Scientist: The target is small ribosomal subunit protein uS8 from Flavobacterium psychrophilum: MYTDPIADYLTRVRNAAKANHKVVEIPASNMKKEITKILFDQGYILSYKFEDNAVQGSIKIALKYDKVTKESVIRDIQRISKPGLRKYSGSSTIPRILNGLGIAIVSTSKGLMTGKLAKQLNVGGEVICYVY

The starting nanobody, numbered sequentially rather than by an antibody scheme: EVQLVESGGGLVQAGGSLRLSCAASGFTDSIYYSYWYRQAPGKEREWVAAITLSGSIYYADSVKGRFTISRDNSKNTVYLQMNSLKPEDTAVYYCNVATRDYYGSSYEYWGQGTQVTVSS

The two are predicted to dock like this:
Amino acid sequence: MYTDPIADYLTRVRNAAKANHKVVEIPASNMKKEITKILFDQGYILSYKFEDNAVQGSIKIALKYDKVTKESVIRDIQRISKPGLRKYSGSSTIPRILNGLGIAIVSTSKGLMTGKLAKQLNVGGEVICYVY
Amino acid sequence: EVQLVESGGGLVQAGGSLRLSCAASGFTDSIYYSYWYRQAPGKEREWVAAITLSGSIYYADSVKGRFTISRDNSKNTVYLQMNSLKPEDTAVYYCNVATRDYYGSSYEYWGQGTQVTVSS
């Protein structure tokens, strides 16, 4: 059986946002931590905390909602590159998500970053997910 | 009202240093990325450096090793320390920040710019 821990991470975040949960807790990994930092840096989540423990550690994410409407800031998250079907893009071909309203997260030789930053650094890489 | 005010520009001889500041005020949403760009006369605006809210830092290859971006959250100010300046660094330097509202919409804001002139 082939597993996709990144897809699991993204699904847990998406489901918690749809359920209007205030916090979601997910088993940690280095890539999950980097995605979490990008979601925070891009304003999709309110805050996060990395907790070490004797087994694996965890990521706690405080989800962000509109104070008036209570709608989630995260509209959708789409897993793009998968262990069974990797997806890559050059720096010039990274798509603009929702005409610039969303982001692409790209794994590059210079680290995990948004598609916008990858274009600025003139690097391409594996397209991990879209967030909107 | 949201404002970005750059300062610290000026005339300096090659090999010299300047520190630029970008003070942000009036933001109700968190500033998530802070960028420096520059534009020389007759040229396209080019990206110089970025700092994220989580502390990740990135530089254009042309300035790596000479420029340092930093942030003081208590003053809501981003800095660009420019060392070993060269005549090709002559440009108007702009700070650019991005925010995201509670509906998921992203907004970019630009300062008016500060002139940096490096004489040979």

Colleague: All structures and binding outcomes here are predicted from models of the complex, not measured.

Scientist: The first round changes the binder's Tyr102 to Phe, in CDR3, where the tyrosine rests against target Lys64, Asp66 and Val73. What happens?

Colleague: It scores below the starting design, which remains the reference, our best so far. No reliable pose emerges. Phenylalanine lacks only the hydroxyl, but the contacts don't explain why that matters here.

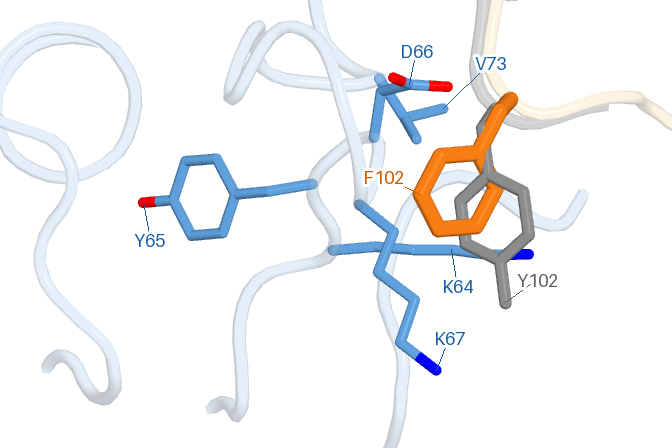
Tyr102 to Phe near target Lys64, Asp66 and Val73, with the old side chain gray, the new one orange and target residues blue. Only one of the repeated predictions is pictured each time, with dashes for its possible hydrogen bonds; a bond that most other predictions lack is treated as absent in the text.

Scientist: In CDR1, Tyr33 lies against target Gln42. What about Tyr33 to Arg?

Colleague: Computed binding goes down sharply, and the placement becomes uncertain. A positive charge may be unwelcome near target Lys116 and the nonpolar Leu117.

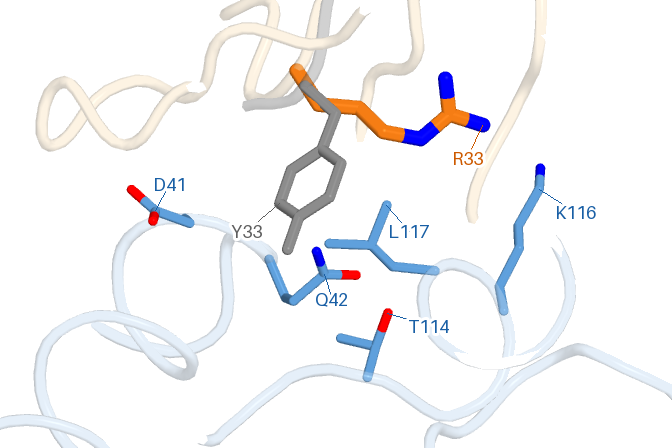
Tyr33 to Arg, with target Gln42, Lys116 and Leu117.

Scientist: Next is Tyr58 to Asp. This CDR2 ring covers target Leu117 and Leu121.

Colleague: The modelled interface deteriorates badly, with no dependable pose. A short, charged side chain probably cannot cover those helical leucines, and burying it would cost it its water.

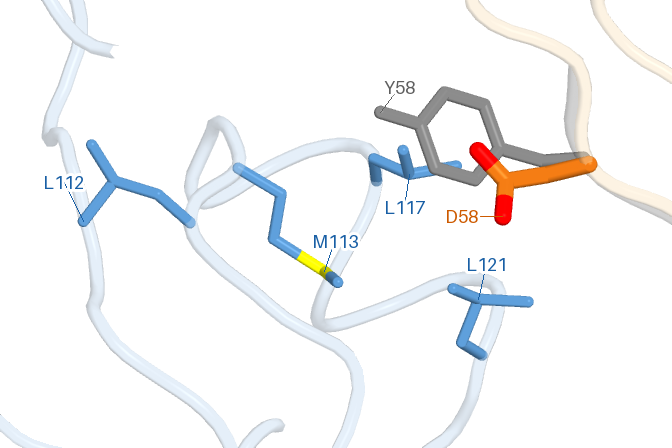
Tyr58 to Asp, beside target Leu117 and Leu121.

Scientist: And Tyr103 to Trp? In CDR3, it touches target Asp66, while its backbone hydrogen-bonds to target Arg75.

Colleague: That scores below the reference and cannot be placed with confidence. The larger ring might disturb the backbone bond, though that is conjecture.

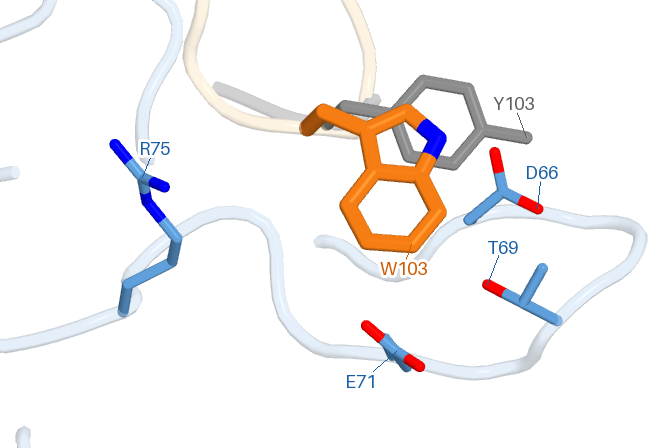
Tyr103 to Trp, near target Asp66 and Arg75.

Scientist: Thr52, in CDR2, touches target Asp41 and hydrogen-bonds to it. How does Thr52 to Ser fare?

Colleague: Computed binding goes down, and the pose is doubtful. Serine keeps the hydroxyl, so threonine's methyl group may add packing or help aim the bond.

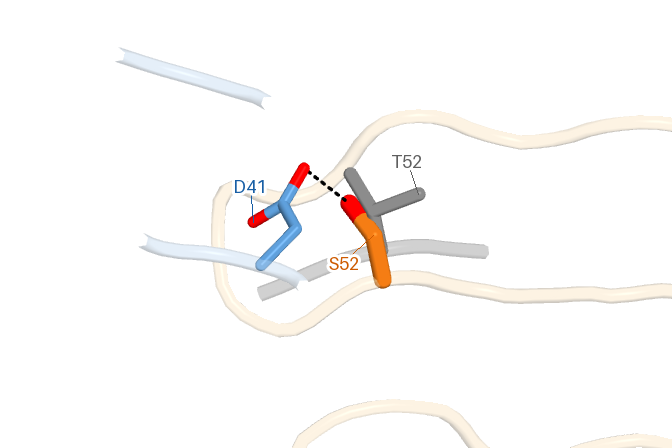
Thr52 to Ser, facing target Asp41.

Scientist: Now two substitutions together: Tyr33 to Leu, at the Gln42 contact, and Glu108 to Asp, in CDR3, where the glutamate forms a salt bridge with target Lys116.

Colleague: The pair scores above the reference and replaces it. Leu33 just grazes target Leu117, and Asp108 has no stable partner. The pose shifts: binder Tyr35 gains contact with target Gln120, and Tyr58 with target Met113. Binder Trp47 leaves Gln120, and Tyr32 loses target Gly43 and its bond to target Lys64. The new seating may account for the gain, but neither substitution can be credited alone.

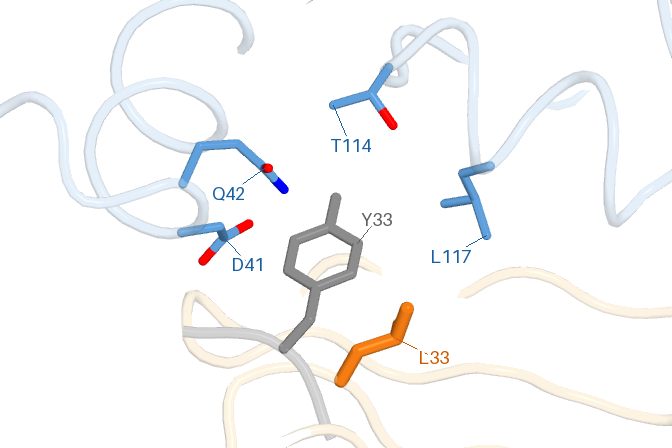
Tyr33 to Leu, with target Gln42 and Leu117.

Scientist: From that new reference, what about Ser54 to Gln? This CDR2 serine touches target Lys37 and hydrogen-bonds to target Asp41 through both backbone and side chain.

Colleague: It scores far below, without a trustworthy pose. Glutamine's polar group sits much farther from the backbone, which probably spoils the close fit around Asp41.

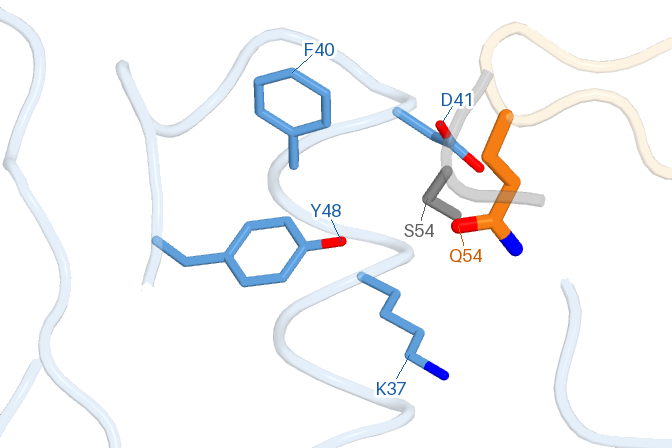
Ser54 to Gln, near target Lys37 and Asp41.

Scientist: Binder Tyr58 now lies against target Lys110, Met113, Leu117 and Leu121, and hydrogen-bonds to the backbone of target Leu112. What does Tyr58 to His do?

Colleague: Computed binding goes down steeply, and no convincing placement appears. Like aspartate, histidine is shorter and more polar than tyrosine, suggesting that this patch needs the larger ring and its reach.

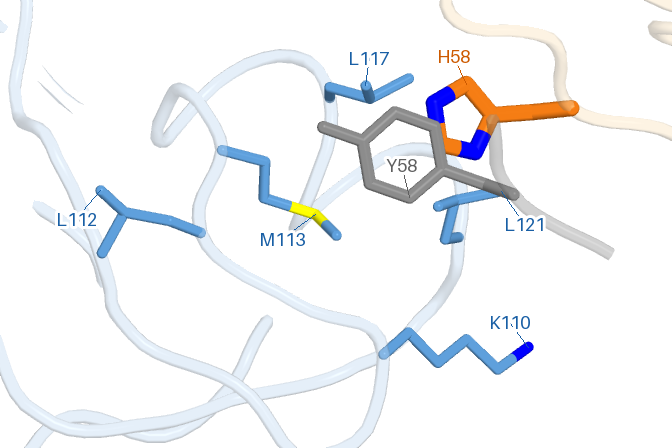
Tyr58 to His, among target Lys110, Leu112, Met113, Leu117 and Leu121.

Scientist: In CDR3, Arg100 leans on target Gln42. And with Arg100 to Gly?

Colleague: The modelled interface deteriorates greatly, leaving the pose unresolved. Glycine has no side chain to lay against Gln42, and it may also loosen the loop.

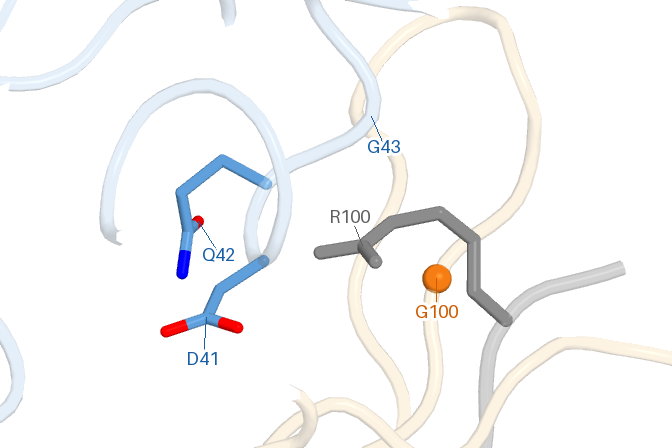
Arg100 to Gly, beside target Gln42.

Scientist: Then Tyr102 to Trp. In the current reference, that tyrosine only brushes target Lys67.

Colleague: It scores below the reference, even though the tryptophan settles against target Lys64, Tyr65, Asp66 and Val73. The contacts don't explain the loss; touching more of the target is no guarantee of a gain.

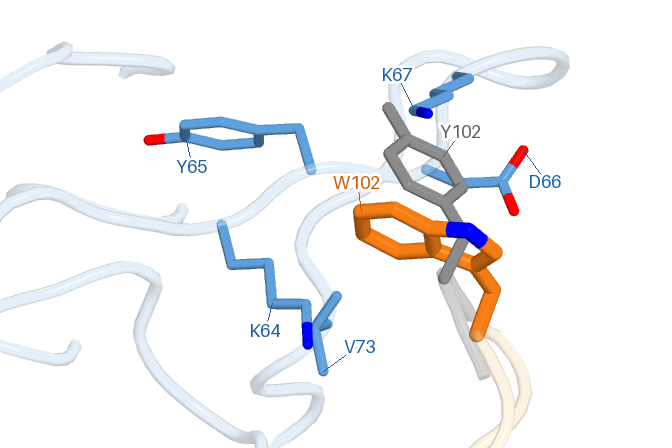
Tyr102 to Trp near target Lys64, Tyr65, Asp66 and Val73, with the old binder superimposed on the new pose.

Scientist: What about Arg100 to Lys, again at the contact with target Gln42?

Colleague: Computed binding goes up, and Lys100 is carried forward. It keeps the packing and adds a hydrogen bond to Gln42. Taken with the glycine result, this suggests a long side chain is useful here, and lysine's slimmer tip may meet the amide more easily.

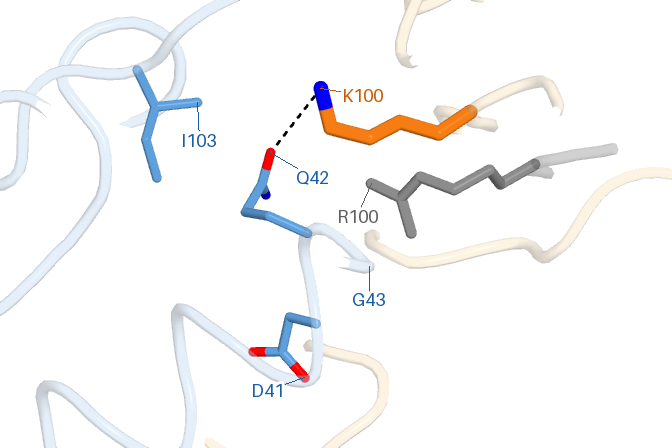
Arg100 to Lys, with target Asp41, Gln42 and Gly43.

Scientist: Gly104, also in CDR3, makes only faint contact with target Gly100 and Leu101. What comes of Gly104 to Phe?

Colleague: The modelled interface improves, so Phe104 joins the reference. Its ring nestles against target Gly43, Tyr44, Val73 and Leu101, probably burying a largely nonpolar surface that glycine leaves uncovered.

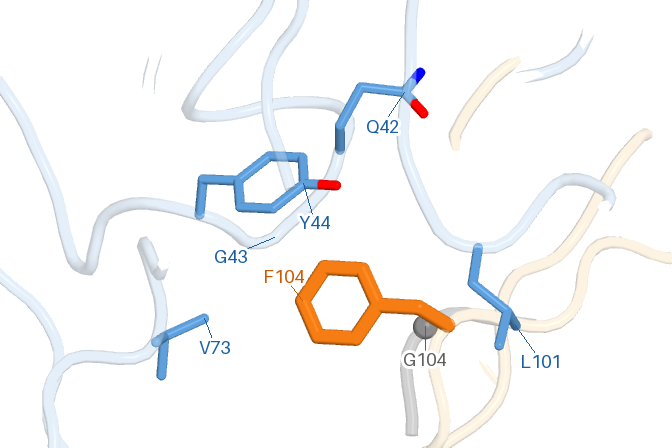
Gly104 to Phe, among target Gly43, Tyr44, Val73 and Leu101.

Scientist: In CDR1, Tyr35 touches target Leu117 and Gln120 and hydrogen-bonds to the latter. How about Tyr35 to Leu?

Colleague: It scores far above the reference and takes its place. Leu35 keeps only the packing against Gln120, so the contacts alone don't account for the gain. Perhaps a smaller side chain lets the binder sit more comfortably on that target helix.

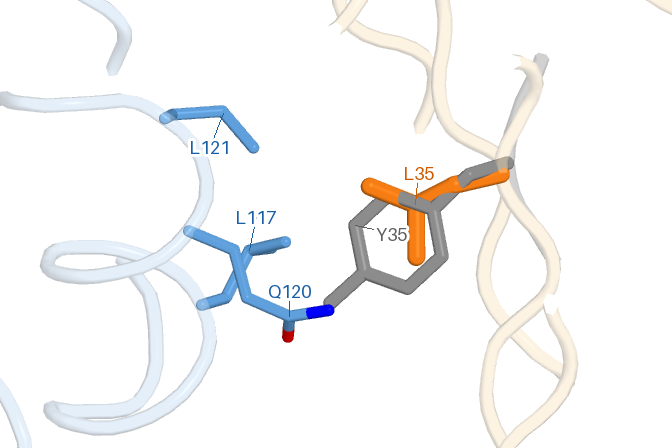
Tyr35 to Leu, facing target Leu117, Gln120 and Leu121.

Scientist: Binder Tyr102 now hydrogen-bonds to target Asp66. What happens with Tyr102 to Leu?

Colleague: Computed binding is about unchanged, and the reference keeps its tyrosine. Leucine finds no lasting contact, so that bond seems to contribute little here. Phenylalanine and tryptophan were tried in earlier designs, so the position's tolerance may depend on its surroundings.

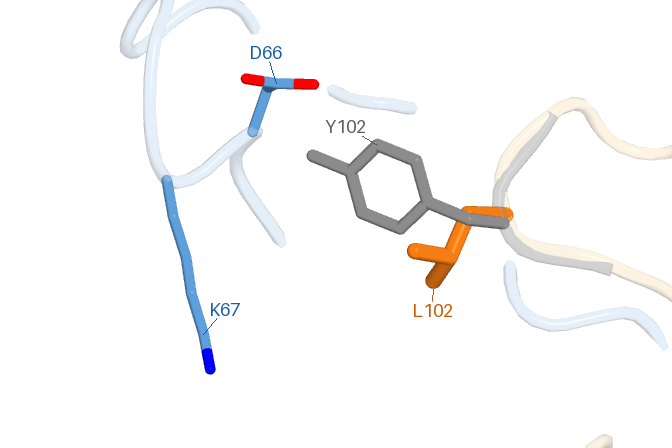
Tyr102 to Leu, near target Asp66 and Lys67.

Scientist: Consider Ala50 to Val with Phe104 to Asp. The CDR2 alanine barely reaches target Leu117, while the phenylalanine covers target Gly43, Tyr44 and Val73.

Colleague: The modelled interface deteriorates, and neither is kept. Val50 meets target Leu117 and Leu121, and binder Tyr103 picks up target Lys116, but Asp104 merely skims target Arg96. Binder Tyr37, Lys100 and Tyr102 lose their hydrogen bonds to target Gln120, Gln42 and Asp66, respectively. Losing the ring is a plausible cause, given its earlier benefit, but valine's effect cannot be separated out.

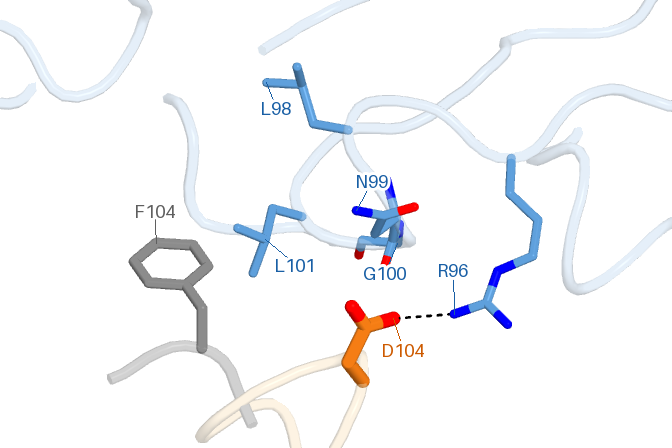
Phe104 to Asp near target Arg96, Gly100 and Leu101, with the old binder superimposed on the new pose.

Scientist: Which design is best overall?

Colleague: The one combining Tyr33 to Leu, Tyr35 to Leu, Arg100 to Lys, Gly104 to Phe and Glu108 to Asp. It scores far above the start, with a confidently predicted interface in which Leu33 rests on target Leu117 and Asp108 forms a salt bridge with target Lys116.

Its sequence is: EVQLVESGGGLVQAGGSLRLSCAASGFTDSIYLSLWYRQAPGKEREWVAAITLSGSIYYADSVKGRFTISRDNSKNTVYLQMNSLKPEDTAVYYCNVATKDYYFSSYDYWGQGTQVTVSS

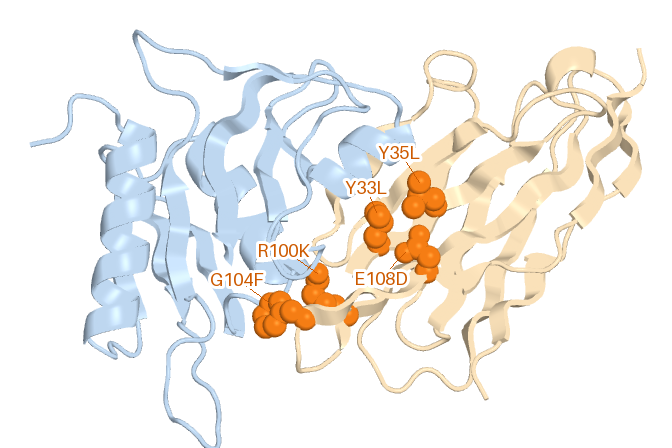
The whole final complex, with the target pale blue, the binder pale orange and side chains that differ from the start as orange spheres.

Scientist: So what does this target want from a binder?

Colleague: The predictions favor covering its nonpolar patches: tyrosine at binder position 58 over target Met113, Leu117 and Leu121, and phenylalanine at 104 over target Gly43, Tyr44 and Val73. They favor short hydroxyl side chains, Thr52 and Ser54, at target Asp41, and lysine at 100 against target Gln42. Leucine is preferred to tyrosine at 35, beside target Gln120, while Leu33 and Asp108 are supported only as a pair. In the framework, Tyr37 bonds to target Gln120, Trp47 meets target Leu121 and Asp61 pairs with target Lys110, though none was varied.

The predictions argue against arginine at 33, shorter polar residues at 58, trimming Thr52, lengthening Ser54, glycine at 100, phenylalanine at 102, tryptophan at 102 or 103, and probably aspartate at 104.